# Side-chain swaps in a minibinder against a DUF3024 protein

The target was a DUF3024 domain-containing protein from Xanthomonadaceae.

Target sequence: MIDSEELHATLRKALEDTSQVFTGHVQDADAYIAQGKDHLLAHVLDPPVLAVAVPNDHARSCKVTIDRLEGYALANSESYWLLYCPEDRLFWLAWGSDPLNLSLSGFSGTDALEVWLC

Starting minibinder: GISAEEVVQLLLELFKNGKGIDDFVEVLVENAKDYDEAEEIAEGFLEEIIDNEQEVRAFKKYIMKNVYYIMEENQ

A model of the two together, with the target as the first chain:
């Protein structure tokens, strides 16, 4: 069980490098990134909760290779979840109402904001 | 060319045959008039295979990011 302060620190450190965030579709990249960070931070779970997710039918389109994610939900907005998997050290986007029964579509990466804004 | 609805049917066939993002993006770039039409087609395709509206929006953004890079490269 990873301590909640360690999980929050992991997220904060990941937010120091937002270089993978796609900004080609926006006029003001700095504003887009700043607003994205504010949105993510407003939805951070305190404490983080345990999470379980499995790939859905269209995850194969994203070349997902894992059968099951066991990790932590760090943020949630409605059915939209940012997960962290300690085994692969990646952030994942997931969907559902129950953090122990989520779906993956294959959006993952080391840039937490890139994953959240996907 | 072919109609937007015909492109949606091509994407659905690719999905049924186990094809992935690269193939969806290729079909969109080859058959859509511009970025905006590609986005409309992608949304229509995704709404056929995904029930969750937030997931549709996320998947659409991912596809359109890749479409954007290719259309920008082709200029």
């Amino acid at each position: 069980m990873i301590d909640s302060e360690e999980l929050h620190a992991t997220l904060r450190k990941a937010l120091e490098d937002t270089s993978q965030v796609f900004t080609g579709h926006v006029q003001d990249a700095d504003a887009y990134i700043a607003q994205g960070k504010d949105h993510l931070l407003a939805h951070v779970l305190d404490p983080p909760v345990l999470a379980v997710a499995v790939p859905n039918d269209h995850a194969r389109s994203c070349k997902v290779t894992i059968d099951r994610l066991e990790g932590y939900a760090l943020a949630n907005s409605e059915s939209y979840w940012l997960l962290y998997c300690p085994e692969d050290r990646l952030f994942w986007l997931a969907w559902g109402s129950d953090p122990l029964n989520l779906s993956l579509s294959g959006f993952s990466g080391t840039d937490a904001l890139e994953v959240w804004l996907c | 060319g072919i109609s937007a609805e015909e492109v949606v049917q091509l994407l659905l066939e690719l999905f049924k045959n186990g094809k992935g993002i690269d193939d969806f993006v290729e079909v969109l770039v080859e058959n859509a008039k511009d970025y905006d039409e590609a986005e409309e087609i992608a949304e229509g395709f995704l709404e056929e295979i995904i029930d969750n509206e937030q997931e549709v929006r996320a998947f659409k953004k991912y596809i359109m990011k890749n479409v954007y890079y290719i259309m920008e490269e082709n200029q």

All structures and effects on binding were computed rather than measured, and may be mistaken.

## Variant 1: F24L and K65E

Together, F24L and K65E were expected to reduce affinity. In the starting binder, F24 in helix 2 rested on target S61, while K65 in helix 4 lay against target F22 and formed a salt bridge with target E114. The variant could not be placed reliably on the target. Repulsion between the new glutamate and E114 was plausible, but was not separated from the effect of F24L. Neither swap was kept.

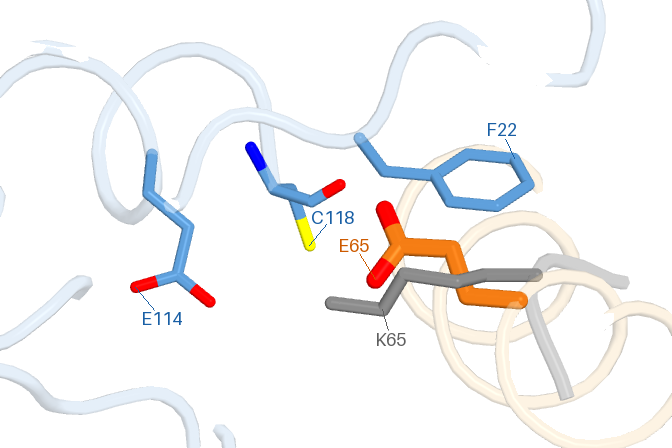
K65E near target F22, E114 and C118, with the old side chain gray, the new one orange and target residues blue. In every panel, a dashed line is a polar contact in that particular model; the description keeps to bonds found in a majority of the models.

## Variant 2: F24I and A58K

Affinity was also expected to fall with F24I and A58K. Binder A58 in helix 4 had touched target W95; the longer lysine also reached target Y80, L93 and C118 and hydrogen-bonded to the W116 backbone. Binder I24, however, lost target S61. That loss or the cost of partly burying a charge may have outweighed the gains, and both swaps were dropped.

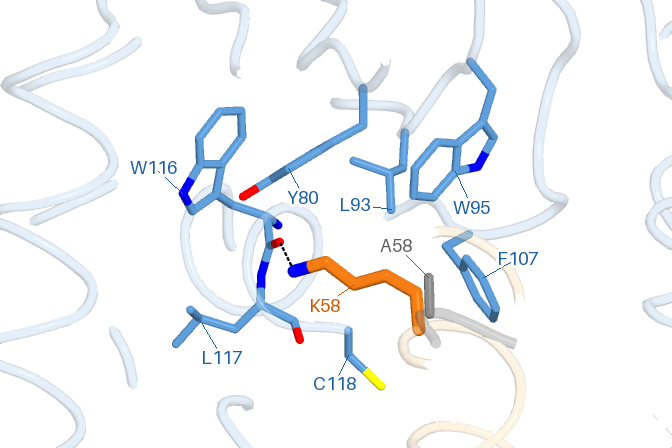
A58K among target Y80, L93, W95, W116 and C118.

## Variant 3: Q54R and K61R

The helix 4 swaps Q54R and K61R were expected to enhance affinity. Binder Q54 had hydrogen-bonded to target S79, whereas R54 lay against target Y80 and W95 and bonded to Y80 and the backbone of W116 and C118. Binder R61 retained the lysine's contact with target C118, adding packing against target F22 and L117, hydrogen bonds to Y32 and the F22 backbone, and a salt bridge with E114.

Arginine's flat, hydrogen-bond-donating tip probably suited this mixture of rings and backbone carbonyls, although neither swap could be credited alone. Both entered the parent sequence, the running best on which further swaps were made.

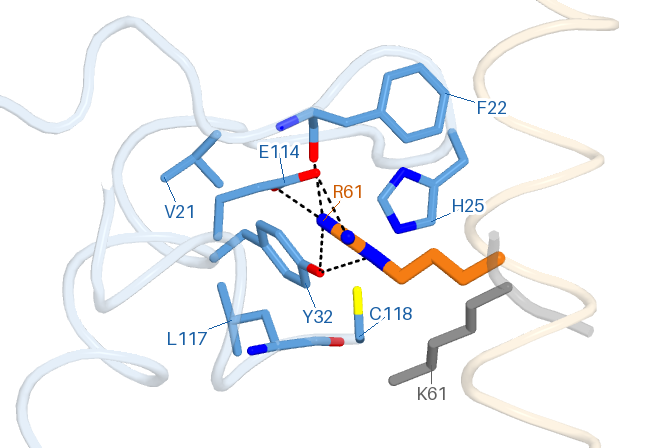
K61R with target F22, Y32, E114, L117 and C118.

## Variant 4: Y62R, Y68E and E73A

Combining Y62R, Y68E and E73A in helix 4 was expected to reduce affinity greatly. Binder R62 preserved the tyrosine's contact with target F107 and added target C62 and a hydrogen bond to the G106 backbone. Binder position 73 had no stable contact in either form. Binder Y68 had covered target F22 and G24, which glutamate failed to do, suggesting a costly loss of aromatic packing. The parent sequence stood.

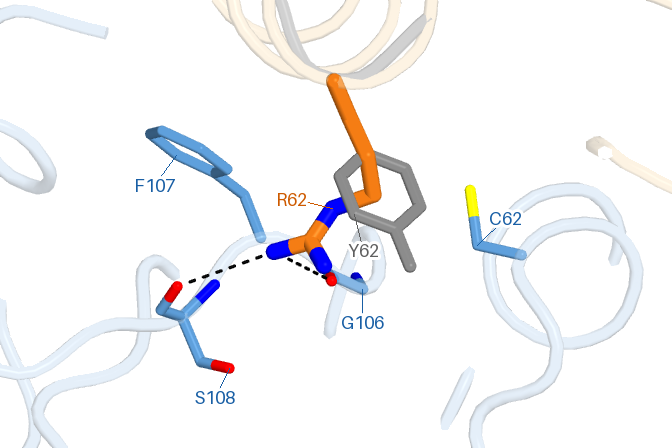
Y62R near target C62, G106 and F107, with the old binder overlaid on the new pose.

## Variant 5: F15Y

F15Y, in helix 1, was expected to enhance affinity. The phenylalanine had leaned on target H58; tyrosine hydrogen-bonded to that histidine and packed against target R60. Binder E55 gave up its own bond to H58 and its packing against target S105. The added hydroxyl apparently suited this polar patch, and Y15 joined the parent sequence.

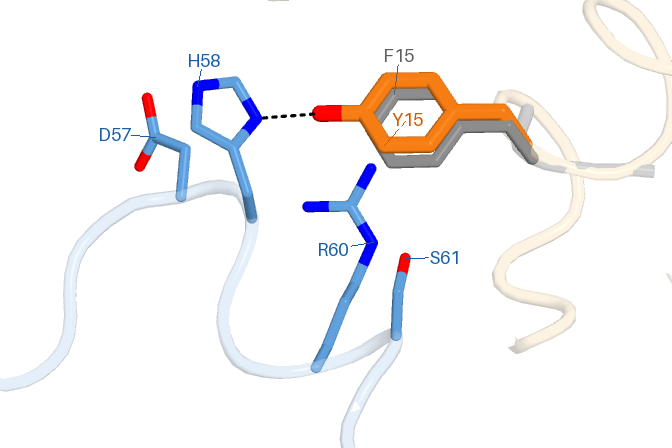
F15Y beside target D57, H58, R60 and S61.

## Variant 6: Y62R

On its own, Y62R was expected to reduce affinity. Both side chains touched target F107, but hydrogen bonds disappeared elsewhere: binder Y15 to target H58, binder R54 to the target C118 backbone, and binder E55 to target S105. The cost may therefore have been indirect. The swap was not adopted.

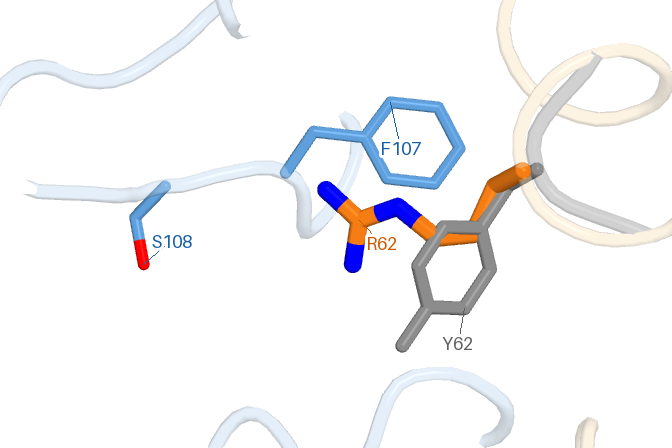
Y62R next to target F107 and S108.

## Variant 7: E55Y

A large reduction in affinity was expected from E55Y. This helix 4 glutamate had hydrogen-bonded to target N56 and S105 while resting on W95. Tyrosine touched those residues plus target H58 and F107, but made neither bond, and binder F59 lost contact with target H58. Extra bulk seemed a poor substitute for well-placed polar bonds, and E55 stayed.

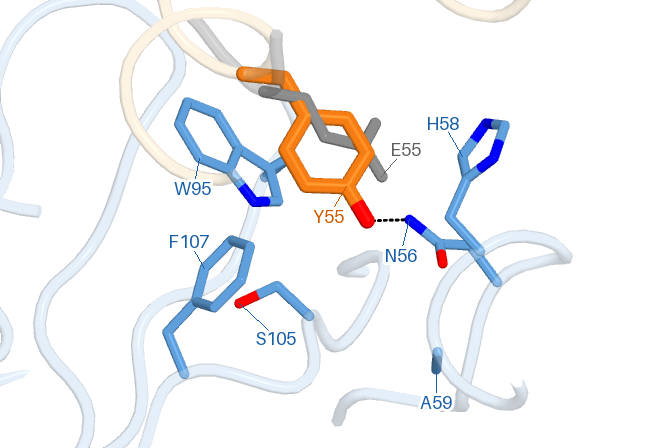
E55Y among target N56, H58, W95, S105 and F107.

## Variant 8: V7T, L12V and Y62R

The variant carrying V7T, L12V and Y62R was expected to lose affinity. Binder positions 7 and 12, in helix 1, made no lasting target contact before or after. Binder R62 kept target F107, gained C62 and bonded to the G106 backbone, while binder E55 again lost its bond to target S105. The local gains apparently did not compensate, and the variant was discarded.

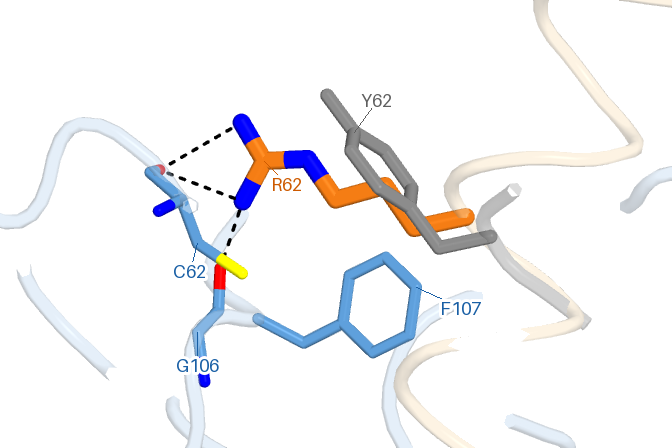
Y62R with target C62, G106 and F107.

## Variant 9: Y68E

Y68E alone was expected to reduce affinity sharply. Packing against target F22 and G24 vanished, as did hydrogen bonds from binder Y15, R54 and E55. A tyrosine ring can lie over a phenylalanine and the exposed backbone of a glycine, a surface probably ill suited to a charged carboxylate. The parent sequence retained Y68.

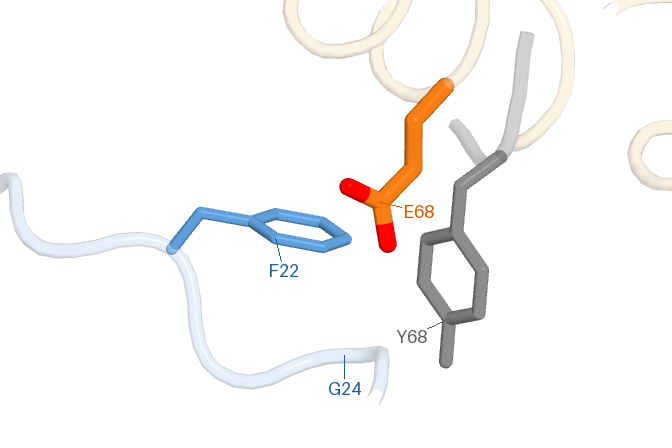
Y68E beside target F22 and G24.

## Variant 10: N52M, R54Y and Y62E

With N52M, R54Y and Y62E, expected affinity dropped steeply. In the parent sequence, loop residue N52 only grazed target W95, R54 engaged target Y80, W95 and nearby backbone, and Y62 met target F107. No dependable complex emerged, so the new contacts were unknown. Tyrosine probably could not reproduce arginine's backbone bonds, but any of the swaps could have contributed. None was retained.

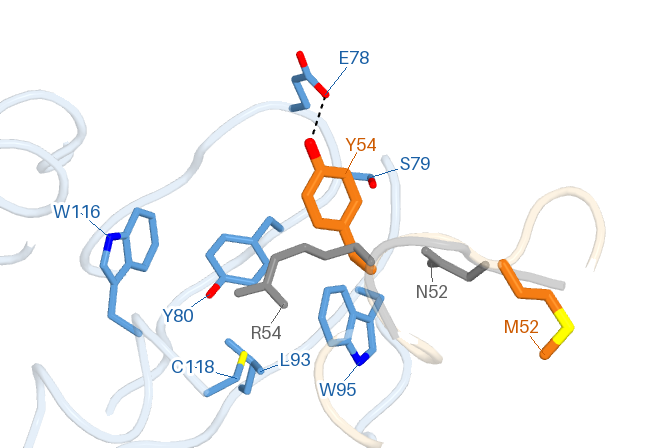
R54Y and N52M near target S79, Y80, W95, W116 and C118.

## Variant 11: E55M and Y68D

E55M with Y68D was expected to reduce affinity substantially, and the pair was set aside. The binder's placement became uncertain. Chemically, methionine was unlikely to replace the glutamate's bonds to target N56 and S105, and aspartate offered no ring to cover target F22 and G24.

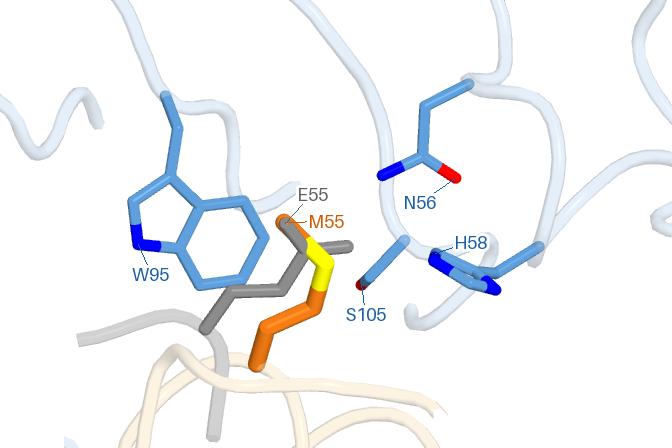
E55M with target N56, H58, W95 and S105.

## Variant 12: F24W, F59N and R61K

Much lower affinity was expected for F24W, F59N and R61K. Binder F59 in helix 4 had nestled among target H58, C62, S105 and F107, binder R61 had spanned target F22, Y32 and E114, and binder F24 had touched target S61. Removing the ring at position 59 was a plausible cost, but the variant gave no trustworthy binding geometry against which to check this. The parent sequence was unchanged.

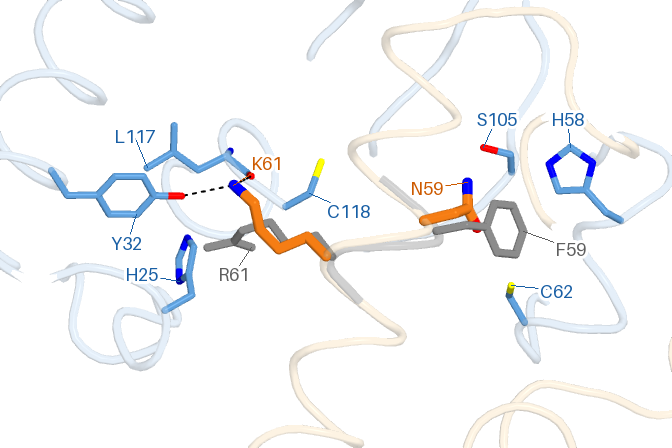
R61K and F59N with target Y32, H58, C62, S105, L117 and C118.

## Variant 13: K16D and Y68E

Pairing K16D with Y68E was expected to reduce affinity greatly. Neither residue at binder position 16, in helix 1, held a target contact. Binder E68 merely brushed target F22 and G24, and neighbouring binder Y69 also lost F22, consistent with a loosened aromatic patch. Both swaps were rejected.

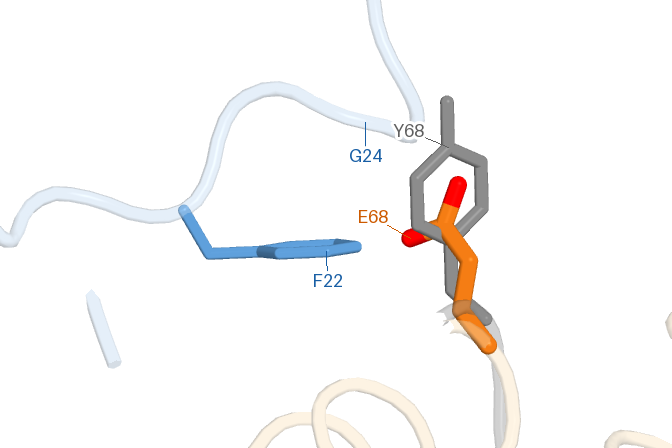
Y68E near target F22 and G24.

## Variant 14: I50V and Y68E

I50V and Y68E likewise brought a large expected reduction in affinity. Valine in the binder's loop still touched target H58, as isoleucine had, whereas binder E68 retained only a glancing contact with target F22. Given variant 9, Y68E could have accounted for the result, leaving the role of I50V unresolved. Neither was carried forward.

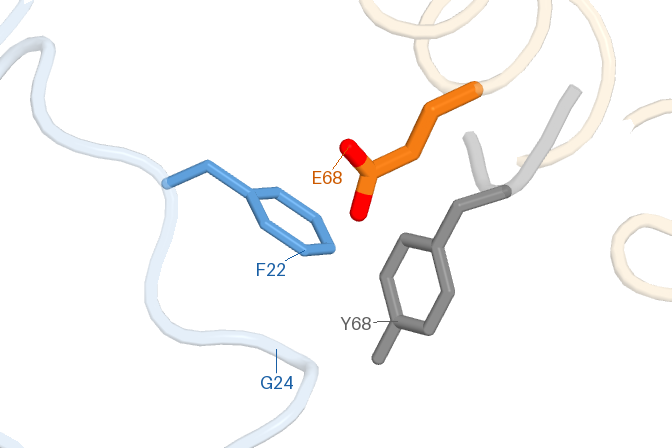
Y68E with target F22 and G24.

## Variant 15: N17E, K19A and Y62R

The combination of N17E, K19A and Y62R was expected to enhance affinity. Binder K19, in a loop, had only skimmed target S61, whereas A19 formed a backbone hydrogen bond with it. Binder position 17 in helix 1 remained without a stable contact, and R62 met target F107 as tyrosine had. Binder F24 lost target S61, and binder K65 lost its salt bridge to target E114.

Because Y62R alone had been unfavorable, the gain probably depended on one or both accompanying swaps, perhaps through a better-seated loop. All three entered the parent sequence.

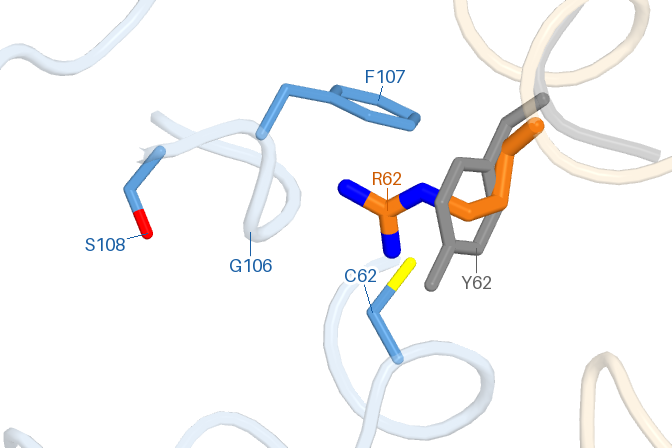
Y62R beside target C62, G106, F107 and S108.

## Variant 16: D22E and Y68E

Against the new parent sequence, D22E and Y68E were expected to reduce affinity markedly. Binder D22 in helix 2 had no persistent contact, and the longer glutamate formed a salt bridge with target K63. This apparently could not offset the loss of the binder's Y68 ring from target F22 and G24, and the pair was dropped.

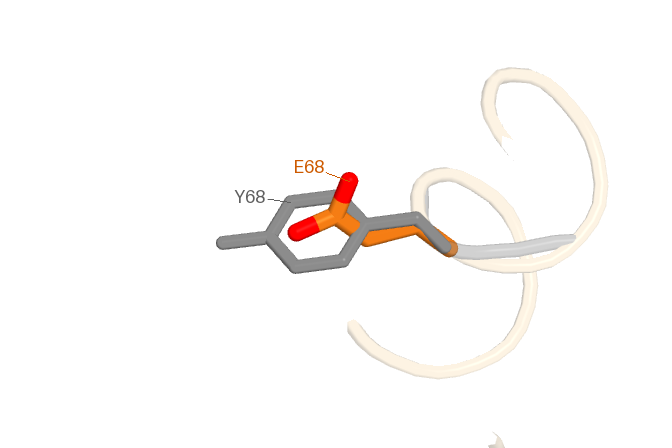
Y68E with the old binder overlaid on the new pose and no target residue near enough to draw.

## Variant 17: L12V and I50V

Affinity was expected to fall steeply with L12V and I50V. Binder position 12 still had no regular target contact, but V50 lost target H58 and the binder shifted. The backbone bond from binder A19 moved from target S61 to H58, and binder G18 bonded to S61 while binder I21 let go of it. The smaller side chains may have altered the packing that supported this region. Neither was kept.

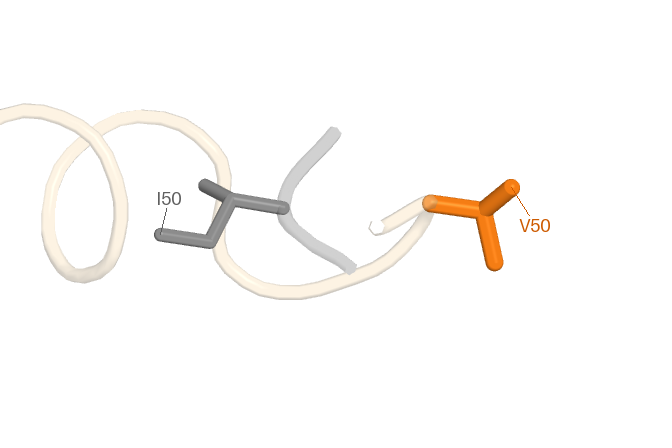
I50V with the old binder superimposed on the new pose and no target residue within drawing range.

## Variant 18: I50V and E72K

I50V with E72K was expected to reduce affinity greatly. Here binder V50 kept target H58, and binder position 72 in helix 4 had no stable contact with either charge, so the local contacts did not explain the result. Elsewhere, binder R54 and R57 lost bonds to the target C118 backbone, and binder E55 lost its bond to target S105. The parent sequence stood.

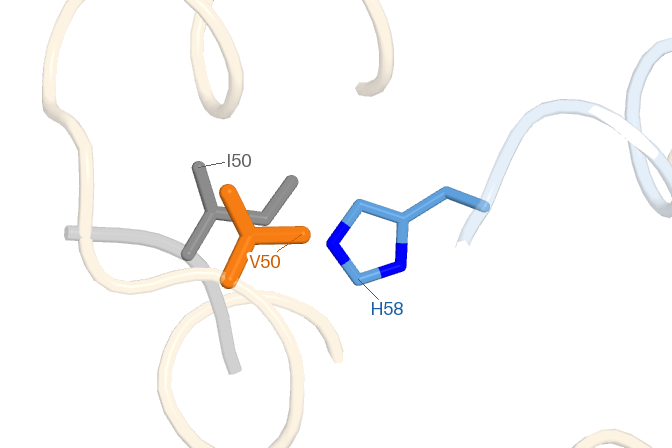
I50V next to target H58.

## Variant 19: Y68E

Repeated alone in the updated parent sequence, Y68E was expected to cause a large loss of affinity. Contact with target F22 and G24 again disappeared, along with hydrogen bonds from binder R54, E55 and R57. This suggested that the ring helped seat helix 4 along its length. The swap was rejected.

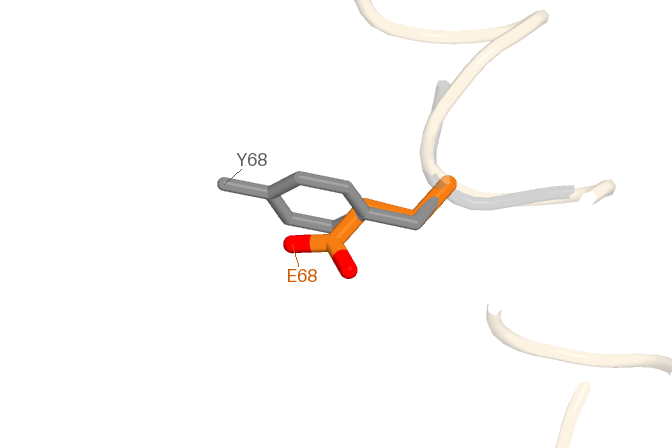
Y68E with the old binder laid over the new pose and no target residue close enough to show.

## The final design

Variant 15 was the best design overall, carrying F15Y, N17E, K19A, Q54R, K61R and Y62R. Its expected affinity was far above that of the starting binder, and its interface was modelled with confidence.

Final sequence: GISAEEVVQLLLELYKEGAGIDDFVEVLVENAKDYDEAEEIAEGFLEEIIDNEREVRAFKRRIMKNVYYIMEENQ

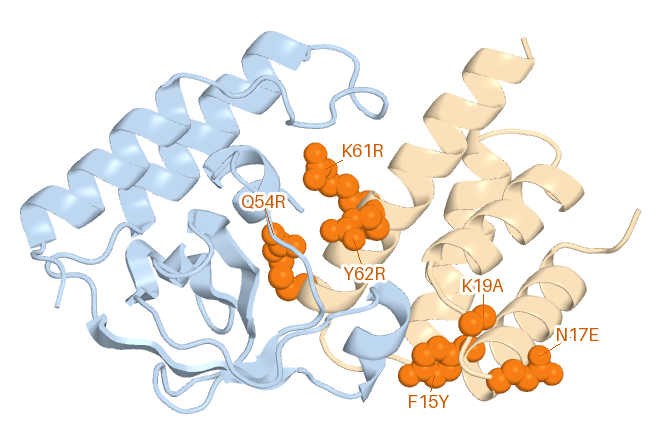
The final complex, with the target pale blue, the binder pale orange and side chains that differ from the start as orange spheres.

## What the predictions favored

Binder helix 4 carried most of the interface. The predictions favored arginines at positions 54 and 61, introduced together, against the target's aromatic residues and C-terminal end. They also favored glutamate at binder position 55, bonding to target N56 and S105, and tyrosine at 68, covering target F22 and G24. Binder A58 and F59 supplied nonpolar packing around target F107, and binder K65 and Y69 flanked target F22, although none of these was varied alone. At binder position 62, both tyrosine and arginine reached F107, but arginine was favored only alongside N17E and K19A.

Along the target helix bearing H58 and S61, the preferred binder offered a hydrogen-bonding tyrosine at 15, backbone bonds through A19 and I21, and isoleucine at 50.

The clearest swaps to avoid were an acidic residue at binder position 68 and tyrosine at 55. Every variant with I50V or a replacement for binder F24 also lost predicted affinity, though always in company with other swaps. Added contacts were not enough in themselves: the predictions favored designs that preserved both the aromatic cover over target F22 and the hydrogen bonds from binder R54 and E55.